Student: The target is an XRE family transcriptional regulator from Bacteroidota.

Target sequence: MGIELNELHQKVGAELKRMRLLAGFSSYEVFADKNKLSKIQYFKMEKGTNFTLKSLDRILKIHDISIINFFHKFDKEIRTPTNVECGDRIAIVLDSLKQSKLEFSKSIGFSNANQINAILSGRNNISAKLAYQIEKVYPQFKFSWILNGEGEMV

Starting binder: MSLLKYGKYSKEELFDKMEEVGKEHKEKNGDDMMGFAVEYNGKTINMVLFKDENGDYNLSADPKYKLSYEEKMELFAQYLQ

All structures and binding changes here are computed predictions, not measurements.

Is the K11I, N46S variant predicted to bind more strongly or more weakly than the starting design?

Tutor: Far more weakly, with no reliable placement on the target. The binder's Lys11 packed on the target's Tyr132 and formed a salt bridge with Glu135, which isoleucine cannot do. Its Asn46 hydrogen-bonded to the target's Leu22 backbone, which shorter serine may not reach. Either mutation could be responsible.

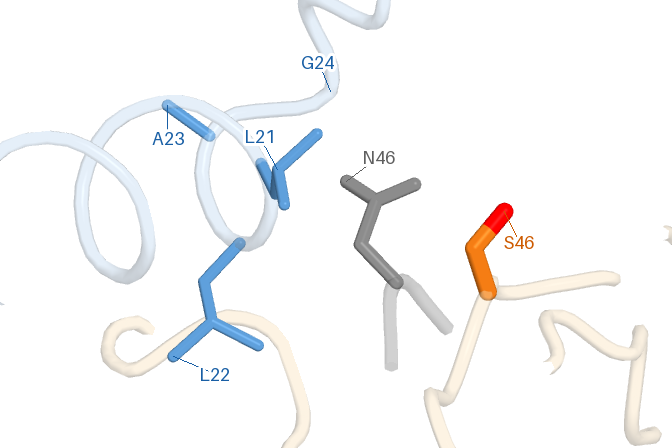
N46S laid onto the starting pose near the target's Leu22, with the old side chain gray, the new one orange and target residues blue. In every panel, a dashed line is a polar contact in that particular model; the text counts only contacts that most of the models share.

Student: Which way does predicted binding move with F15W, D56L, Y69M and E70I?

Tutor: Downward, so the starting design stays. The binder's Trp15 keeps the target's Ala128 and Lys129 but loses Tyr132. Tyr69 rested against the target's Ala128, Phe143 and Leu147, whereas methionine only grazes Ala128. Contacts at positions 56 and 70 change little, so lost packing is the likely cause.

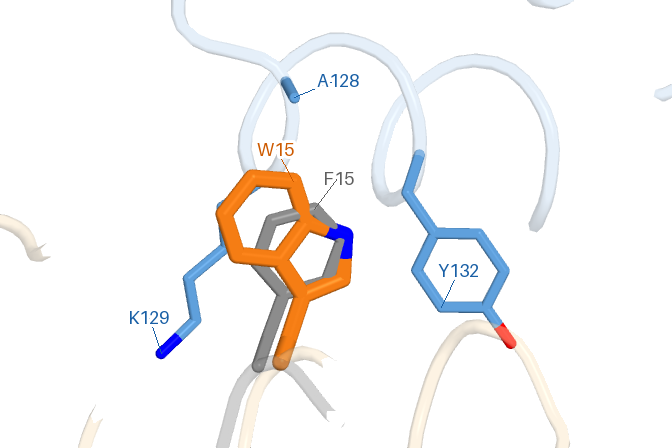
F15W beside the target's Ala128, Lys129 and Tyr132.

Student: Could L14V with N54Y cost the binder some of its grip?

Tutor: No, the predicted grip tightens, making this the best design so far. The binder's loop residue Asn54 only brushed the target, but tyrosine packs on the target's Asn124 and hydrogen-bonds to the Asn125 backbone. Elsewhere, the binder's Lys11 gains contact with Phe143, and its Glu19 pairs with Lys129. Position 14 makes no lasting contact, so tyrosine is the likelier contributor, though it is not tested alone.

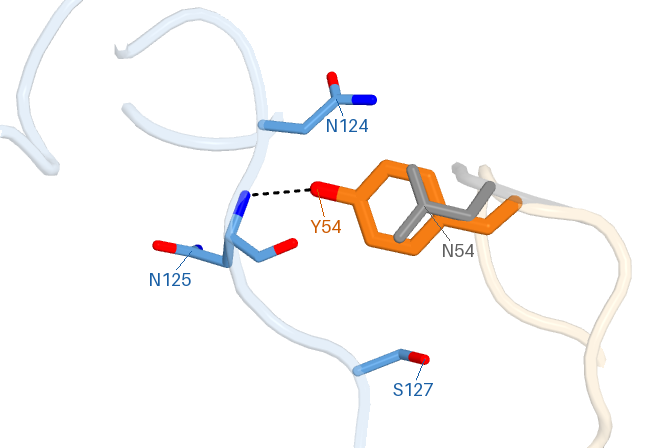
N54Y beside the target's Asn124, Asn125 and Ser127.

Student: Is V48W with Y69I a gain or a loss for binding?

Tutor: Seemingly a large loss: the model cannot settle on a bound arrangement. The binder's Val48, on its second strand, sat against the target's Arg18, Leu21 and Leu22, where tryptophan may be too bulky. Isoleucine at 69 also removes the ring that covered Ala128, Phe143 and Leu147. The two effects cannot be separated.

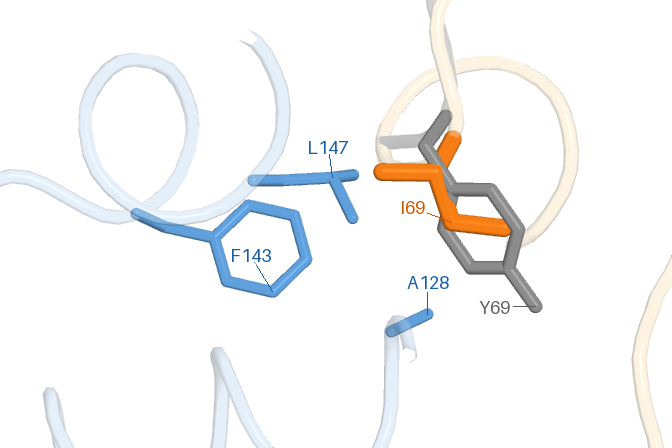
Y69I laid onto the earlier pose near the target's Ala128, Phe143 and Leu147.

Student: How would you classify the effect of Y69D on affinity?

Tutor: Detrimental, by prediction. On the binder's second helix, aspartate trades tyrosine's nonpolar packing for a hydrogen bond to the target's Asn148, and puts a negative charge near Glu150. That patch apparently favors a broad ring over a small charged group.

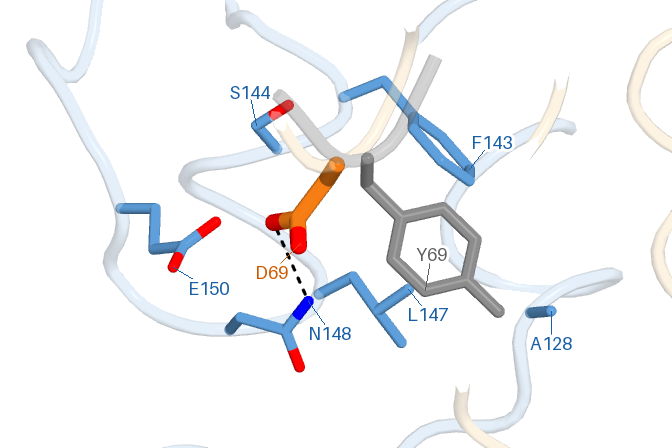
Y69D among the target's Ala128, Phe143, Leu147, Asn148 and Glu150.

Student: Is the F50E variant stronger or weaker than the best design so far?

Tutor: Stronger in the prediction, and it is carried forward. The binder's Phe50 leaned on the target's Arg18, and glutamate forms a salt bridge with it instead. The binder's Val48 and Ser60 lose their hold on that arginine, while Asn46 gains contact with the target's Gly24. Pairing the charge appears to outweigh the losses.

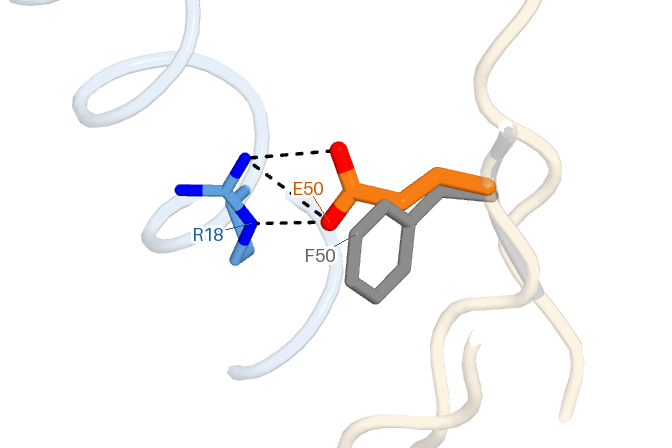
F50E beside the target's Arg18.

Student: In which direction does M47A shift binding?

Tutor: No real shift is predicted, and it is not kept. Both side chains hardly reach the target's Leu22, so there is probably little to lose. A salt bridge between the binder's Glu53 and the target's Lys11 disappears without evident cost.

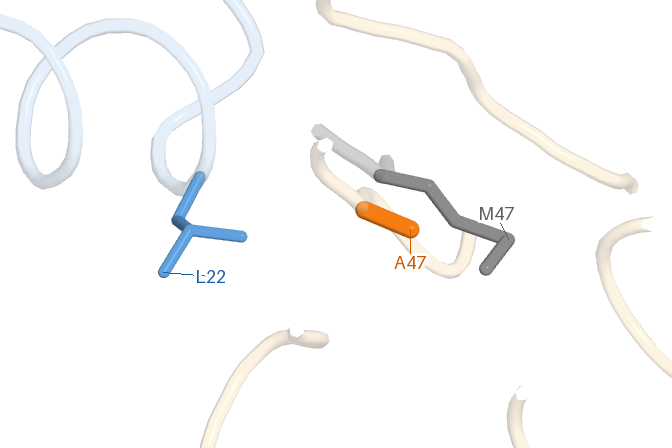
M47A near the target's Leu22.

Student: Could E12Q, M47V, A61G and E70P together weaken the grip?

Tutor: Yes, the modelled grip loosens sharply. The binder's Gln12 stays on the target's Tyr132, but its salt bridge to Lys136 becomes a hydrogen bond. Pro70 largely withdraws from the target's Phe143, as does the binder's Lys11. Positions 47 and 61 remain marginal to the interface. Proline could distort the second helix, but no single mutation can be blamed.

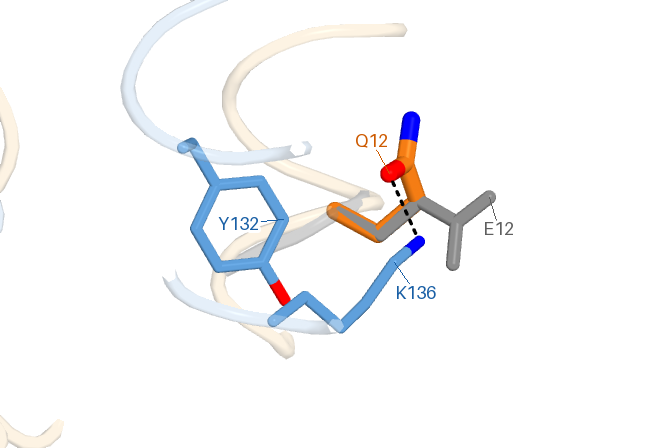
E12Q beside the target's Tyr132 and Lys136.

Student: Does M33Q come out as a gain or a loss?

Tutor: A predicted loss. Met33, on the binder's first strand, lay across the target's Ala14, Lys17, Arg18 and Leu21. Glutamine adds a hydrogen bond to the Ala14 backbone but gives up Arg18 and Leu21. Methionine's flexible, nonpolar chain seems better suited to this surface, which includes the carbon stems of lysine and arginine.

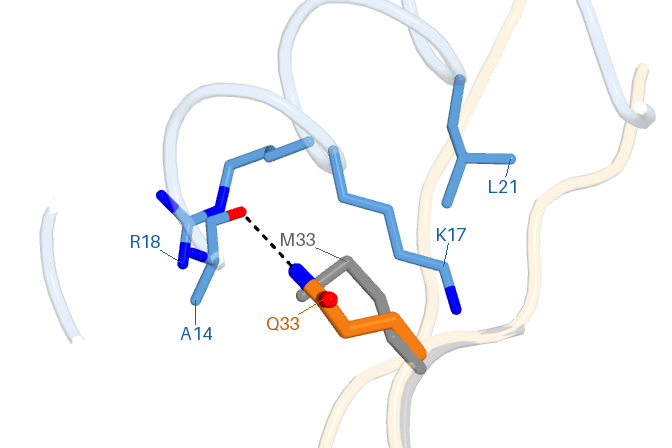
M33Q against the target's Ala14, Lys17, Arg18 and Leu21.

Student: Are K11R, E12Q, M33W and Y54F together enhancing, neutral or detrimental?

Tutor: Severely detrimental in the model, which finds no dependable pose. Arginine keeps the charge at binder position 11 but changes its shape, Gln12 loses the charge that paired with the target's Lys136, Trp33 may crowd methionine's site, and Phe54 lacks tyrosine's hydroxyl. Their individual shares are unknown.

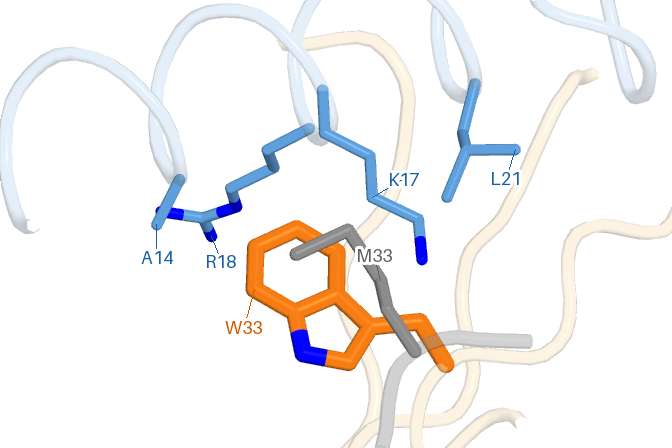
M33W near the target's Ala14, Lys17, Arg18 and Leu21.

Student: Does D31Y with D62F make a stronger or weaker binder?

Tutor: A much weaker one is predicted, again without a trustworthy placement. The binder's loop residue Asp31 loses the charge that paired with the target's Lys17, while Asp62 only skimmed Leu22. Swapping two loop aspartates for aromatic rings might also unsettle the binder itself.

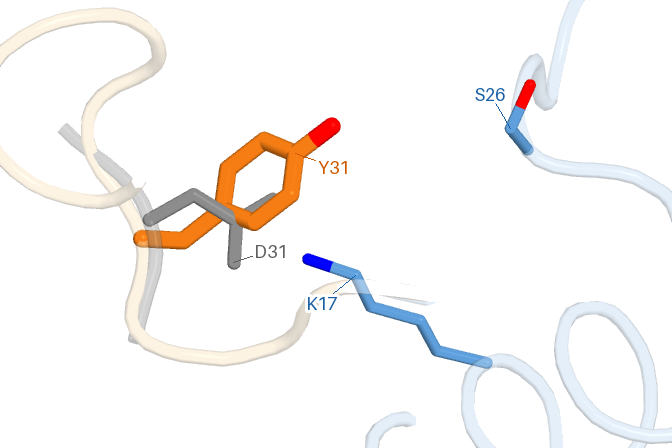
D31Y near the target's Lys17 and Ser26.

Student: Where does binding go with D31F and M33G?

Tutor: Steeply downward, the model says. The binder's Phe31 packs on the target's Lys17 but cannot form aspartate's salt bridge. Gly33 has no side chain, leaving just a faint touch on Leu21. Both changes plausibly weaken the hold on the same target helix.

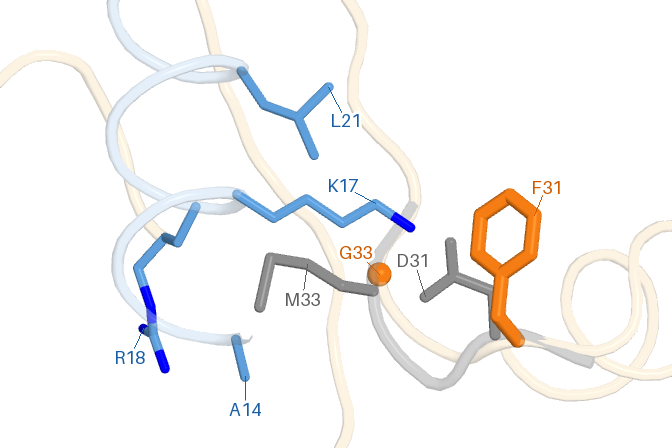
M33G and D31F beside the target's Ala14, Lys17, Arg18 and Leu21.

Student: Could M33E alone cost some grip?

Tutor: Yes, the predicted grip loosens greatly. Glutamate keeps packing only on the target's Lys17, and forms no salt bridge with either Lys17 or Arg18. Nearby positive residues do not guarantee that an acid helps: this position seems to need nonpolar coverage.

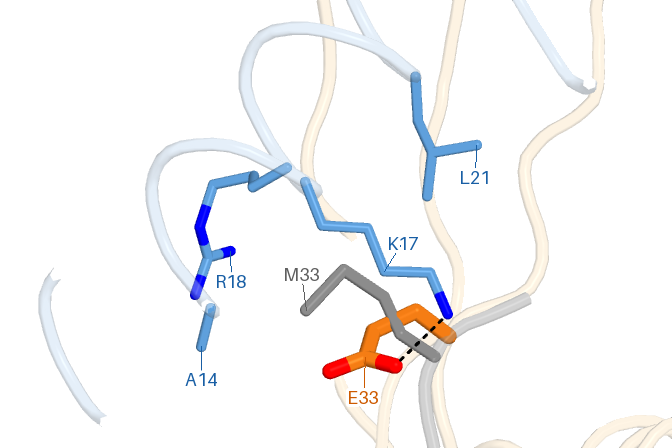
M33E against the target's Ala14, Lys17, Arg18 and Leu21.

Student: Is G35R a gain or a loss?

Tutor: A large computed loss. The binder's Gly35, on the first strand, scarcely met the target's Leu21. Arginine packs on Leu21 and Gly24 and hydrogen-bonds to Ser26, so the contacts do not explain the result. Added positive charge near a helix carrying Lys17 and Arg18 is one possibility.

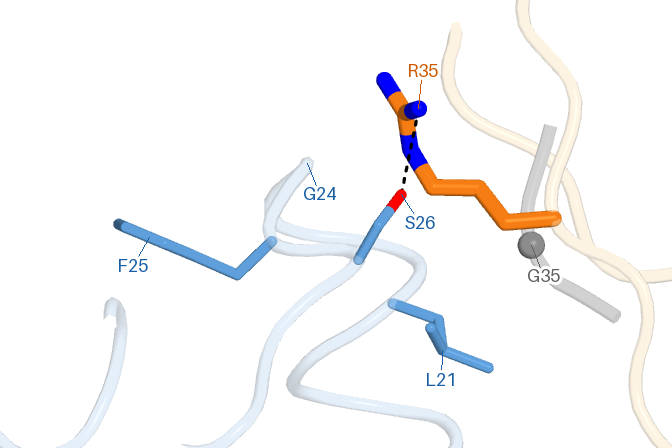
G35R beside the target's Leu21, Gly24, Phe25 and Ser26.

Student: How do K11I, G35M, N46W and D56Y together affect affinity?

Tutor: They are neutral in the prediction and are not kept. The binder's Ile11 retains the target's Tyr132 but loses Glu135 and Phe143, and Trp46 loses the hydrogen bond to Leu22. Meanwhile, Met35 spreads from Leu21 to Ser26. Tyr56 trades aspartate's hydrogen bond with Ser127 for bonds to Gln115, Asn124 and the Asn125 backbone. Gains may offset losses, and position 35 can evidently hold a long uncharged side chain in this setting.

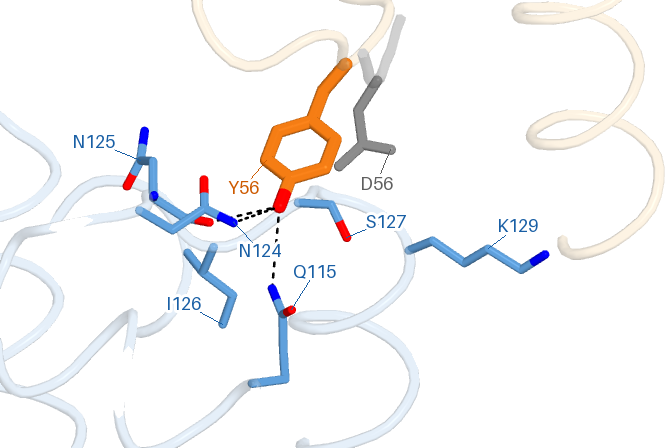
D56Y among the target's Gln115, Asn124, Asn125, Ile126 and Ser127.

Student: Is the variant with F15L, E19D, S60I and L75A stronger or weaker?

Tutor: Stronger, as modelled, and it becomes the best design so far. On the binder's first helix, Leu15 keeps the target's Ala128, Lys129 and Tyr132 but releases Phe143. Asp19 preserves the salt bridge to Lys129, and Asp16 now joins it. Ile60 packs on the target's Arg18, which serine only grazed, while position 75 stays off the interface. The binder's Tyr54 also gains a hydrogen bond to Asn83, although Glu12 and Glu53 lose salt bridges and Asp56 a hydrogen bond. The credit belongs to the set.

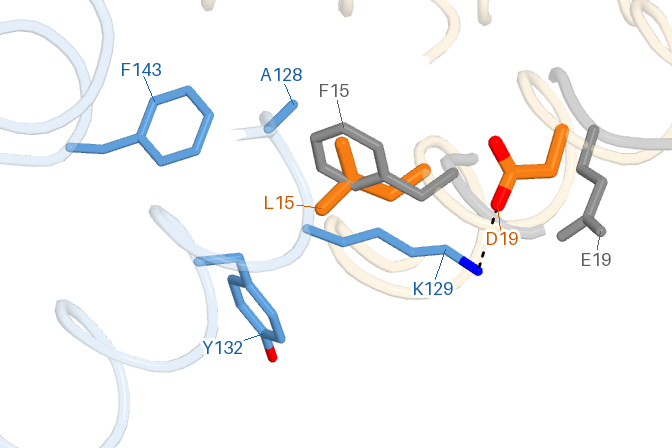
F15L and E19D beside the target's Ala128, Lys129, Tyr132 and Phe143.

Student: Does M73L move binding up or down?

Tutor: Neither, according to the model, so methionine stays. Leucine packs on the target's Phe143 just as methionine did, suggesting that either nonpolar side chain serves. The binder's Glu53 regains its bridge to the target's Lys11, without clear benefit.

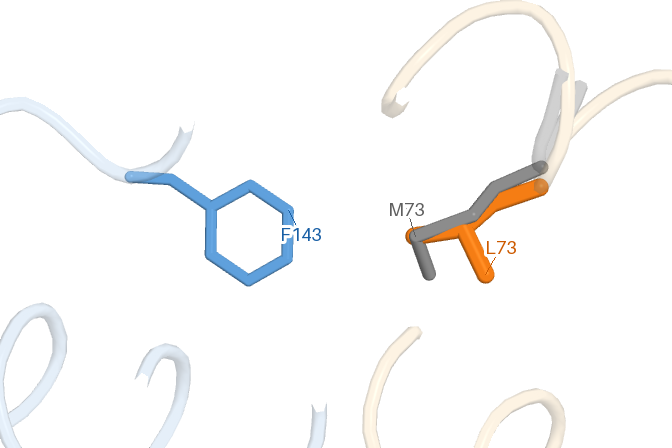
M73L beside the target's Phe143.

Student: Could E50R with Y54A reduce the grip?

Tutor: Yes, the predicted grip loosens drastically. The binder's Arg50 faces the target's Arg18 with a like charge where there was a salt bridge. Ala54 gives up tyrosine's packing on Asn83, Asn124 and Asn125, along with its hydrogen bond. Both probably hurt, and new contact between the binder's Ile60 and the target's Leu22 does not compensate.

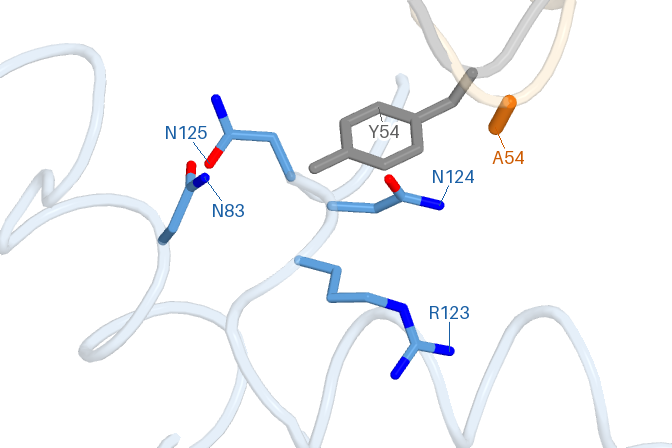
Y54A near the target's Asn83, Asn124 and Asn125.

Student: Do D16E, D56Y, Y69F and M73L add up to a gain or a loss?

Tutor: Seemingly a wash in the prediction, so they are not adopted. The binder's Glu16 still pairs with the target's Lys129, and Tyr56 extends from Ser127 to Asn124, adding hydrogen bonds, while Leu73 drifts off Phe143. Phe69 keeps all of tyrosine's packing, suggesting that the ring matters more than the hydroxyl.

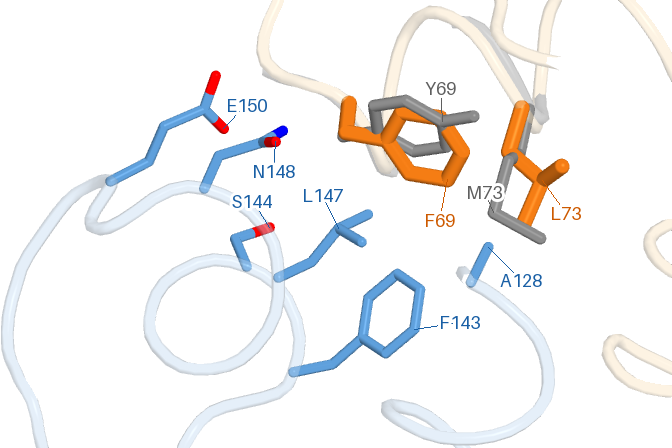
Y69F and M73L near the target's Ala128, Phe143 and Leu147.

Student: Which design is best overall?

Tutor: The candidate carrying L14V, F15L, E19D, F50E, N54Y, S60I and L75A. It is predicted to bind far better than the start, with a confidently modelled interface.

Final binder: MSLLKYGKYSKEEVLDKMDEVGKEHKEKNGDDMMGFAVEYNGKTINMVLEKDEYGDYNLIADPKYKLSYEEKMEAFAQYLQ

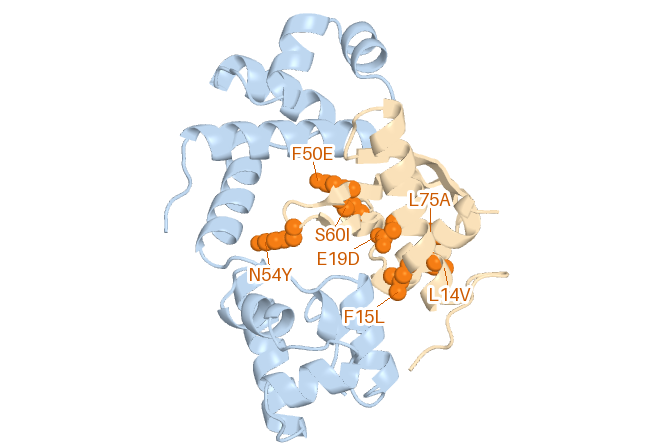
The whole final complex, with the target pale blue, the binder pale orange and side chains that differ from the start as orange spheres.

Student: What does this target want from a binder?

Tutor: The predictions favor nonpolar packing flanked by matched charges. Along the target helix from Ala14 to Leu22, that means methionine at binder position 33, compact nonpolar residues at 48 and 60, and acids at 31 and 50 facing Lys17 and Arg18. The single mutations at 33 and 50 give the firmest evidence.

On the target's patch around Ala128, Tyr132, Phe143 and Leu147, they favor an aromatic ring at binder position 69, with leucine at 15 and methionine or leucine at 73. The best design also pairs its Lys11 with Glu135 and its aspartates at 16 and 19 with Lys129, and sets Tyr54 against the target's Asn83, Asn124 and Asn125.

They disfavor polar residues at 33, aspartate at 69 and arginine at 35. Arginine at 50, tryptophan at 48, proline at 70 and aromatic rings at 31 also look risky, though they appear only alongside other mutations. Extra contacts alone do not ensure better predicted binding.